The target is a transcription regulator TrmB N-terminal domain-containing protein.

Target sequence: MKELSNRQRAVELLQKLGLKEYEAKCFVALWRLPKGTAKEISETSDVPRTRVYDAIQVLEAKGFVEVQHSNPQQFRAVSVDEAAETLRQKYESRTETLIEAIEDIEPAASDADEEVTHEVWSLSGGSAIANRTQQLIDSANQEIIFVVAREDALTEELLEYLRTVQQTGISILIGAVDEPLRSRVQNELPDVRTFVSGLEWLNGSPPNQSDEVTISLLLLVDQNTILVSSIHEKNNNESEKERAVFGRGFDNGLVVIVRRLMATGLQSTDDS

Starting nanobody, numbered sequentially along the chain: EVQLVESGGGLVQAGGSLRLSCVASGIIVRNRYMAWYRQPPGNERDWVATIWQDDTSYADSVKGRFTVSRDNAKNTLYLQMNSLEPEDTATYYCWDFNGGIWGQGTLVTVSS

A model of the two together, with the target as the first chain:
Amino acid sequence: MKELSNRQRAVELLQKLGLKEYEAKCFVALWRLPKGTAKEISETSDVPRTRVYDAIQVLEAKGFVEVQHSNPQQFRAVSVDEAAETLRQKYESRTETLIEAIEDIEPAASDADEEVTHEVWSLSGGSAIANRTQQLIDSANQEIIFVVAREDALTEELLEYLRTVQQTGISILIGAVDEPLRSRVQNELPDVRTFVSGLEWLNGSPPNQSDEVTISLLLLVDQNTILVSSIHEKNNNESEKERAVFGRGFDNGLVVIVRRLMATGLQSTDDS
Amino acid sequence: EVQLVESGGGLVQAGGSLRLSCVASGIIVRNRYMAWYRQPPGNERDWVATIWQDDTSYADSVKGRFTVSRDNAKNTLYLQMNSLEPEDTATYYCWDFNGGIWGQGTLVTVSS
């Protein structure tokens, strides 16, 4: 039962990676065999025998199948690790070709002062959000105020970027929602000023919610650019699990709200 | 109630110096995240400098020329402006980040 579900999932994923249905079915069948004739592949995959040769030829051309030249011919899938690496290299190459093609397209003229229009944009997906966060940190000219609300938002990659930016003379203040997280940040970034954000309550979810969203990260760059990310814990679509809002403009309402939230942790506790 | 009162603005020739002051009441300046902003005629407010505890930061356009500091005994924030240029002409505002409070501003005019 679980094995059948995994086979169907593998076929679906292979199709998302560029194989046609019969090609994916033949490839999955070969992992079970693990070698066989076209007849054996047809029987294992439920692909019509007349279509197996065409599917296998495509798989062989893509480097996923080996051929033993015997009578009858036998076929074998390459290892899972080898197939995965072939796929990674193919998509990396396609991405580089795409970048080159796009760079040859002349952009429409735009006025840079239109980008200060108090707009708010959204972005979905953990990788895209991480990339945007790094770009915002790298683009800082004066100051970064950063509140980390979840331990898993504090990656070694993020720490490395913050260390790099600190060395350029940019002011960095890092808030954490609790003292253990603040201490961990301070240990990793000894020369950065840290604080307890006072925003622990933002991450407190009502215990009776069945579909929870928690804040992961608040970022303020140069007092006029923000990114706020959140995690939708119950979303079964991985590309939709993390979402972020990006906003620009000193008087932008969202930017003002984020500044006010961050201010909670920047007050002295010796005031009554 | 929180009040921020700027002073020290005026007319100065290019290359000259001014020191602006921001006297605070209702807050303790050393406990706050404080900043200077400026508004050139007909333009939006631009960030100039920030101070929190011992950390200071400056806009690129003023780095090396302007210095933010405070006097805790007088509860006063300062902006020392050297090598002034006509582009520095603006109304300068003191900003309390924590309270979201602006001062009334002090005008600086730099003549060529």

All structures and binding outcomes described here were computed, and none was measured in an experiment.

## Variant 1: Q53Y

The Q53Y change, in the nanobody's CDR2, made the modelled interaction weaker, and the starting design remained the parent sequence. Tyrosine replaced a flexible amide with a larger, stiffer aromatic side chain. Neither version could be placed reliably on the target, so there were no contacts to explain the difference.

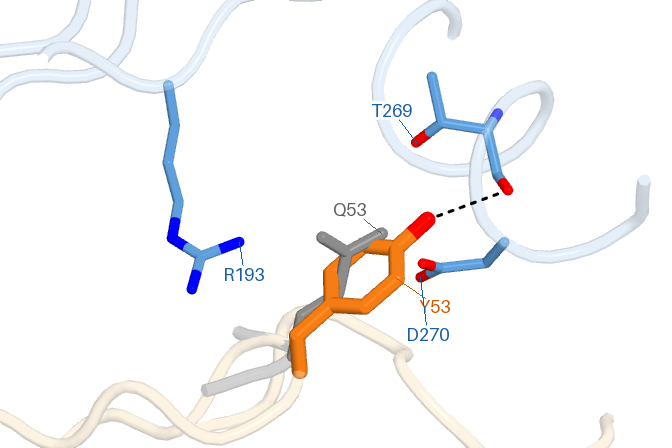
The Q53Y change is shown with target residues Arg193, Thr269 and Asp270, with the old side chain gray, the new one orange and the target's residues blue, as in all the close-ups. Here and below, any dashes link polar atoms that lie close in one sampled model; the description keeps to bonds found in a majority of the models.

## Variant 2: F97L

In CDR3, F97L was predicted to stabilize the complex, and this variant became the parent sequence. With Phe97 the nanobody had no well-defined position on the target. With Leu97 it had one, and the leucine lay against the target's helical residues Arg259 and Ala263.

Leucine keeps the hydrophobic character of phenylalanine but is smaller and more flexible. It may have fitted better than a rigid ring against the alanine methyl group and the aliphatic stem of the arginine.

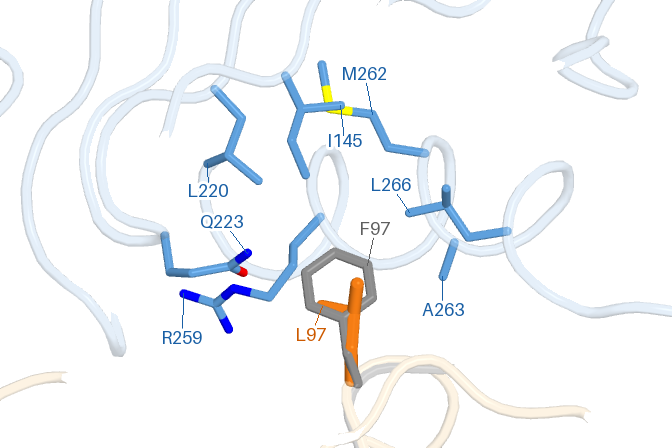
The F97L change is shown with target residues including Ile145, Arg259, Ala263 and Leu266.

## Variant 3: Q53R

The modelled interaction became much weaker with Q53R in CDR2, and the change was not kept. In the parent sequence, Gln53 formed a hydrogen bond with the target's Arg193, whereas the variant had no dependable binding geometry.

A glutamine can accept a hydrogen bond from arginine, but a second arginine cannot, and it brings a like charge. That might have contributed here, although without a reliable structure the cause remained uncertain.

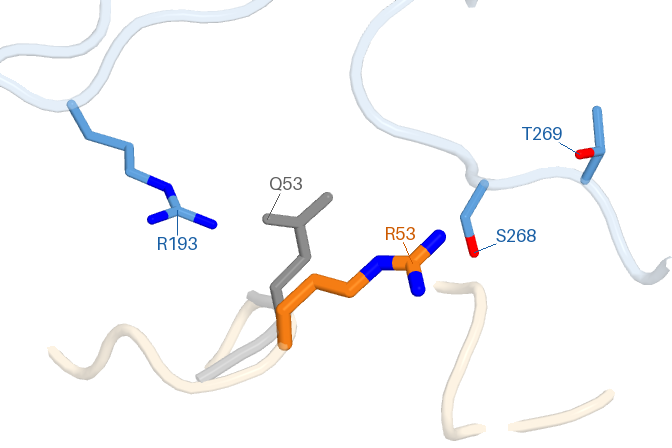
The Q53R variant is laid onto the earlier design's pose, with target residues Arg193, Ser268 and Thr269.

## Variant 4: N31D and T50S

Together, N31D in CDR1 and T50S in CDR2 were predicted to destabilize the complex greatly, so the parent sequence stayed. Asn31 had made two kinds of hydrogen bond with the target's Ser268, one of them between the backbones. Thr50 had only grazed the target's Glu143. After the changes, the nanobody's placement was uncertain.

Aspartate exchanges an amide for a negative charge, and serine removes a methyl group. Because they came together, the loss could not be assigned to either.

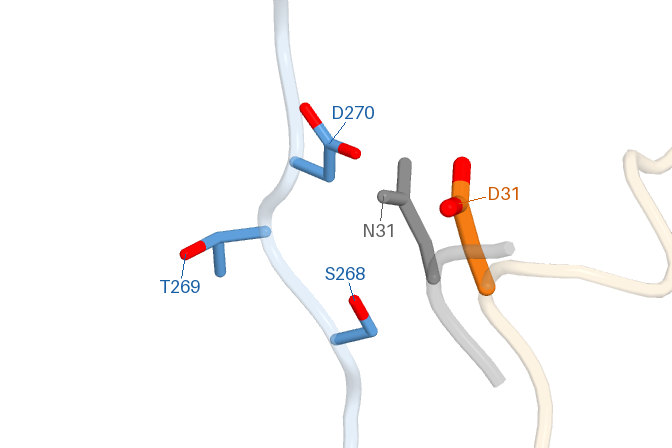
The N31D change is shown with target residues Ser268, Thr269 and Asp270.

## Variant 5: T50H

With T50H in CDR2, the modelled interaction got weaker, and threonine was retained. The slight contact between Thr50 and the target's Glu143 gave way to a complex with no settled arrangement. So small a contact explained little by itself, but the bulkier histidine ring may have been hard to accommodate there.

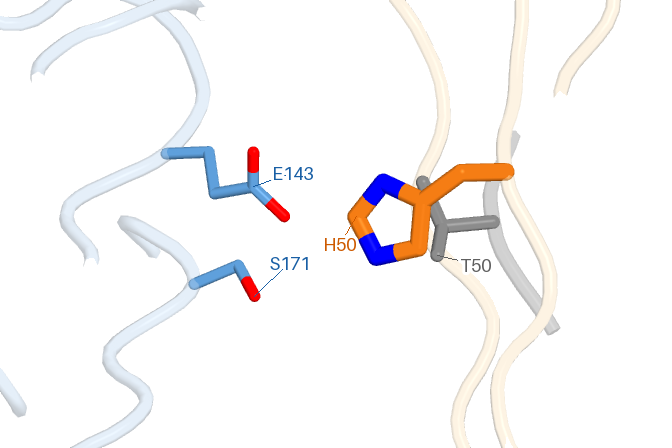
The T50H change is shown with target residues Glu143 and Ser171.

## Variant 6: N31D and R32S

The CDR1 pair N31D and R32S left the predicted stability about the same and was not carried forward. Asp31 lost the hydrogen bonds that Asn31 had made with the target's Ser268 and only brushed Gln267. Arg32 had lightly touched that glutamine, while Ser32 made no consistent contact.

Elsewhere, the nanobody's Asn98 lost its hydrogen bond to the backbone of the target's Ala263, and its Tyr33 gained packing against the target's Ile145 and Leu173. The hydrophobic gains may have offset the polar losses. Aspartate at position 31 was tolerated in this company, so the Ser268 bonds did not appear essential.

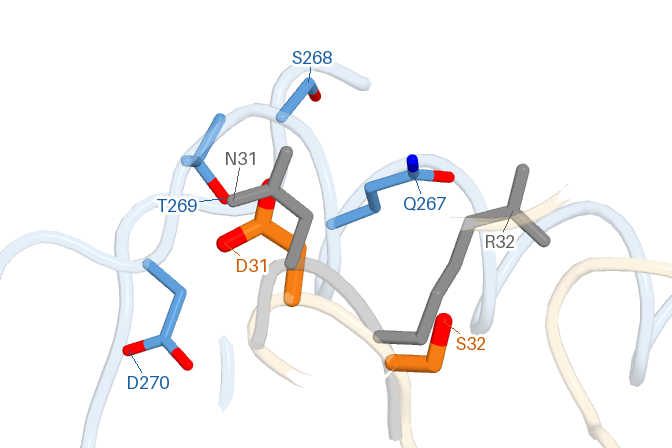
The N31D and R32S changes are shown with target residues Gln267, Ser268, Thr269 and Asp270.

## Variant 7: N98Q

N98Q, in CDR3, was predicted to destabilize the complex severely and was dropped. Asn98 had rested against the target's Ala263 and hydrogen-bonded to its backbone. With Gln98, no trustworthy binding mode emerged.

Glutamine carries the same amide one methylene group farther from the main chain. The extra reach may have left that polar group poorly placed against the helix, a reminder that a conservative substitution can still alter geometry.

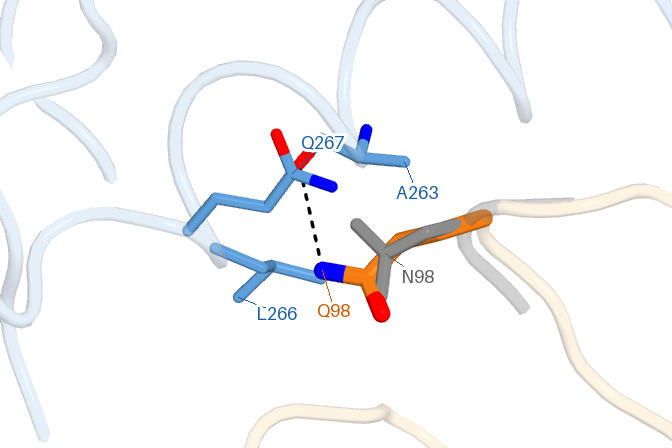
The N98Q change is shown with target residues Ala263, Leu266 and Gln267.

## Variant 8: W95E

A much weaker modelled interaction followed W95E in CDR3, and the parent sequence was unchanged. Trp95 had nestled against the target's Gln223, Phe250 and Arg259, but the glutamate variant could not be positioned with confidence.

An indole offers a broad, flat surface suited to both a phenyl ring and an arginine side chain. Glutamate could in principle pair with Arg259, but any such attraction apparently did not replace that surface.

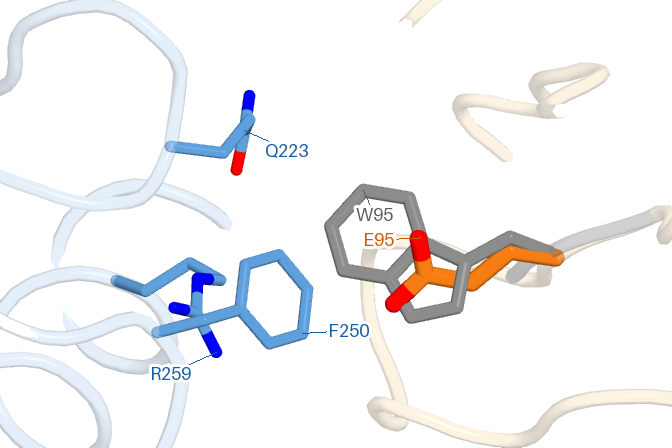
The W95E variant is laid onto the earlier design's pose, with target residues Gln223, Phe250 and Arg259.

## Variant 9: W95R

At the same CDR3 position, W95R was predicted to destabilize the complex sharply, and Trp95 stayed. Its packing against the target's Gln223, Phe250 and Arg259 again gave way to an ill-defined complex.

Arginine might be repelled by Arg259, but charges of both signs had now fared badly. The simpler inference was that this site favored a large, uncharged aromatic side chain.

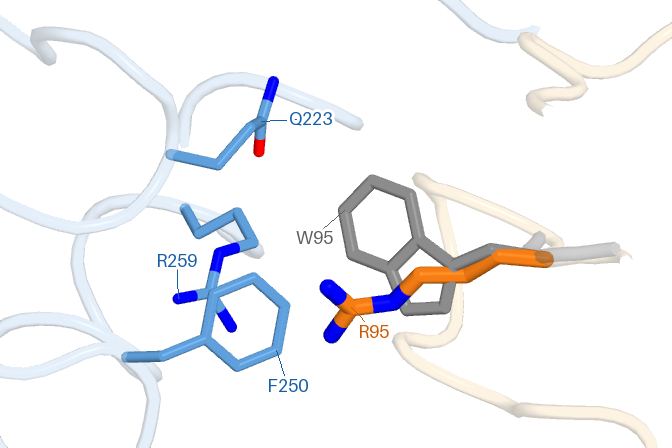
The W95R variant is laid onto the earlier design's pose, with target residues Gln223, Phe250 and Arg259.

## Variant 10: N98L

The modelled interaction was essentially unchanged by N98L in CDR3, which was not adopted. Leucine could not make the hydrogen bond from Asn98 to the backbone of the target's Ala263, but it kept the packing against that residue and added contact with Gln267.

The hydrogen bond therefore seemed replaceable. Leucine branches at the same point as asparagine, which may explain why it was tolerated where the longer glutamine was not.

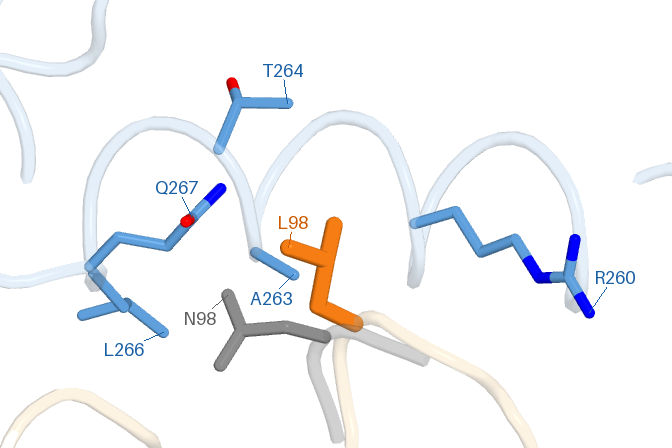
The N98L change is shown with target residues including Arg260, Ala263 and Gln267.

## Variant 11: G100T

Introducing G100T into CDR3 weakened the modelled interaction, so glycine was kept. Gly100 had made only glancing contact with the target's Arg260, and the threonine variant had no clear placement. Glycine allows backbone angles that a beta-branched residue disfavors, so the cost may have come from loop shape or crowding. The contacts did not settle which.

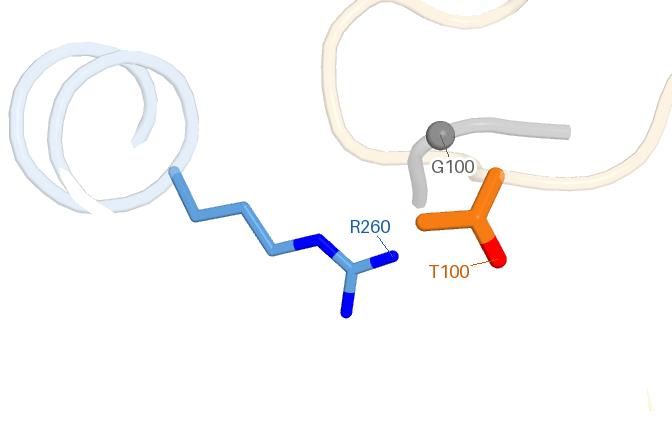
The G100T variant is laid onto the earlier design's pose, with target residue Arg260.

## Variant 12: Y33F

For Y33F in CDR1, the prediction was a strongly destabilized complex, and the change was discarded. Tyr33 had hydrogen-bonded to the target's Glu143 while lying against both Glu143 and Leu266. With Phe33, the nanobody no longer docked in a reliable way.

The two residues differ only by a hydroxyl group. This suggested that the bond to the glutamate was an important anchor, which the ring alone could not replace.

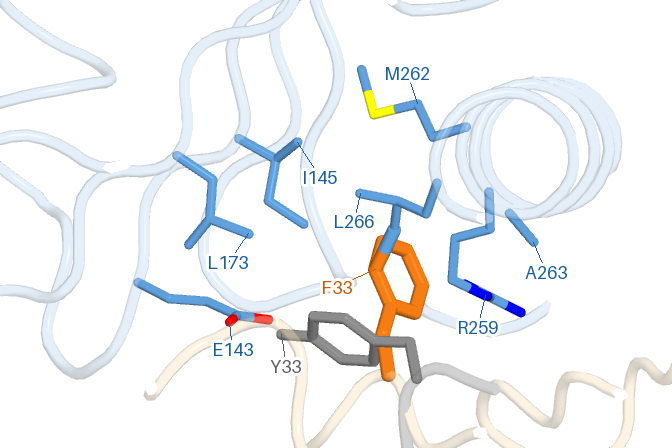
The Y33F change is shown with target residues including Glu143, Ile145, Leu173 and Leu266.

## Variant 13: I28T and Q53R

Combining I28T in CDR1 with Q53R in CDR2 made the modelled interaction stronger, and both entered the parent sequence. Position 28 had no persistent target contact as either isoleucine or threonine. Arg53 gave up the hydrogen bond from Gln53 to the target's Arg193 and sat near that like charge, but it lay against Thr269 and hydrogen-bonded to its side chain and backbone.

The nanobody's Asn98 exchanged its bond to the backbone of the target's Ala263 for one to Gln267, and its Asn31 lost the backbone bond with the target's Ser268.

Q53R alone had been strongly unfavorable in the same parent sequence, so proximity to Arg193 could not be the whole explanation there. The effect of Arg53 evidently depended on position 28, perhaps through loop conformation, but the contacts did not show how, and I28T was never tried alone.

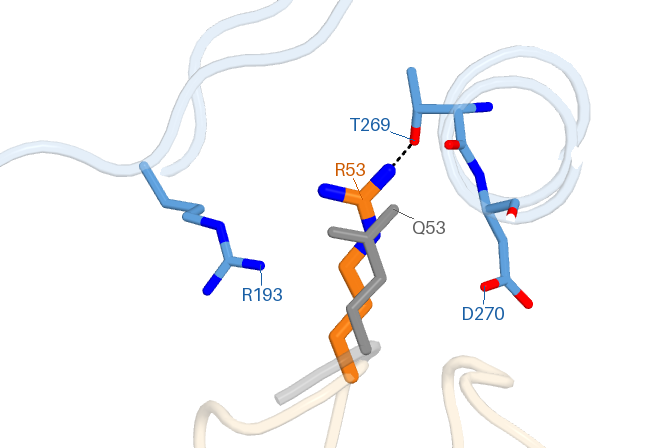
The Q53R change is shown with target residues Arg193, Thr269 and Asp270.

## Variant 14: N98G

N98G in CDR3 was predicted to stabilize the complex and was carried forward. Asn98 had sat against the target's Ala263 and Gln267, hydrogen-bonding to the latter. Gly98 only skimmed these two residues and Arg260.

The gains appeared in CDR1, where Arg32 now leaned on the target's Gln267 and the backbone of Tyr33 hydrogen-bonded to it. Removing the side chain may have freed Gln267 to engage that loop. Along with the leucine and glutamine results from the earlier parent sequence, this suggested that fit mattered more at position 98 than an amide did.

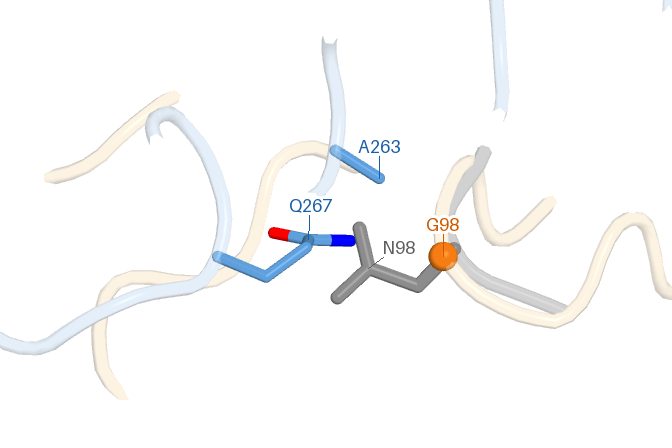
The N98G change is shown with target residues Ala263 and Gln267.

## Variant 15: W52L

The modelled interaction grew stronger with W52L in CDR2, giving a new parent sequence. Trp52 had contacted the target's Leu173, Phe195 and Leu266 and hydrogen-bonded to the backbone of Leu266. Leu52 kept only the packing against Phe195 and Leu266, and the nanobody shifted on the target.

Tyr33 now reached the target's Leu173 and lost a hydrogen bond to Gln223, which bonded instead to the framework residue Tyr37. Also in the framework, the backbone of Arg45 gained a hydrogen bond to the target's Gln142, while Trp47 lost its packing there. The smaller leucine probably preserved the hydrophobic contact while making room for a better overall fit.

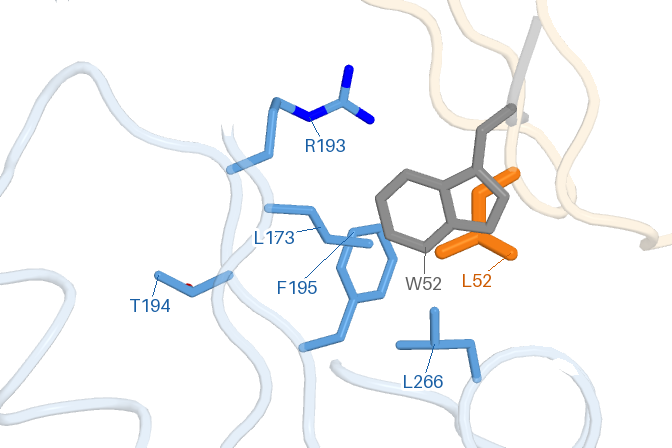
The W52L change is shown with target residues including Leu173, Phe195 and Leu266.

## Variant 16: S57N

With S57N in CDR2, the complex was predicted to be far less stable, and the parent sequence was retained. Ser57 had pressed against the target's Arg193 and hydrogen-bonded to it. Asn57 did neither and made only faint contact with Gln142 and Ser171.

The nanobody shifted again. Its Tyr33 lost packing against the target's Ile145 and Leu173, and its Tyr37 lost the bond to Gln223. Two earlier contacts returned, from Tyr33 to Gln223 and from Trp47 to Gln142. The larger amide probably could not fit beside Arg193 as the hydroxyl had, partly undoing the arrangement reached with Leu52.

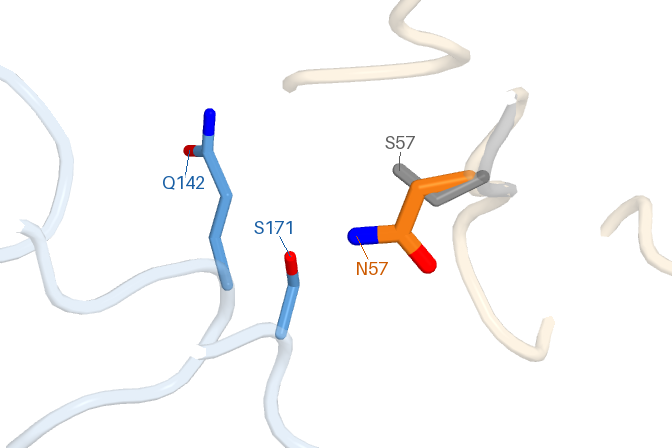
The S57N change is shown with the old binder laid onto the new pose, alongside target residues Gln142 and Ser171.

## What the predictions favor

The best design overall was variant 15, which carried I28T, W52L, Q53R, F97L and N98G. Its modelled interaction was far stronger than that of the starting design, and its interface was predicted with confidence.

Final sequence: EVQLVESGGGLVQAGGSLRLSCVASGITVRNRYMAWYRQPPGNERDWVATILRDDTSYADSVKGRFTVSRDNAKNTLYLQMNSLEPEDTATYYCWDLGGGIWGQGTLVTVSS

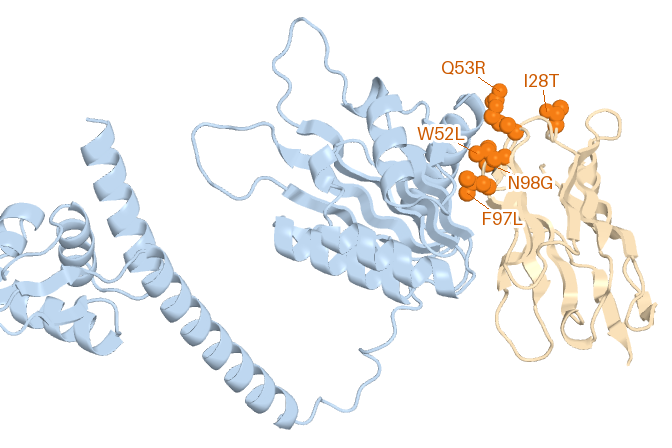
The whole final complex is shown with the target pale blue, the binder pale orange and the side chains that differ from the start as orange spheres.

The predictions favored a hydrophobic center built from well-sized side chains. In CDR3, the large aromatic Trp95 covered the target's Gln223, Phe250 and Arg259, while Leu97 met Ile145, Arg259 and Ala263. In CDR2, Leu52 lay against the target's Phe195 and Leu266. At both 52 and 97, leucine did better than the aromatic residue it replaced.

Two hydroxyl groups appeared to anchor this center. The nanobody's Tyr33 bonded to the target's Glu143 while contacting Ile145 and Leu173, and its small Ser57 bonded to the target's Arg193. Around them, the nanobody's Arg32 and Arg53 engaged the target's Gln267 and its Asp55 rested on Phe195. The framework contributed too, though its positions were never varied: Tyr37 bonded to the target's Glu143 and Gln223, the Arg45 backbone to Gln142, and Trp47 and Trp102 covered Ile170 and Ser171, and Gln223 and Phe250, respectively.

Glycine was the favored residue among those tried at nanobody positions 98 and 100. The predictions argued against a charge at 95, loss of the hydroxyl at 33, histidine at 50, asparagine at 57 and glutamine at 98, and they supported arginine at 53 only in the company of Thr28.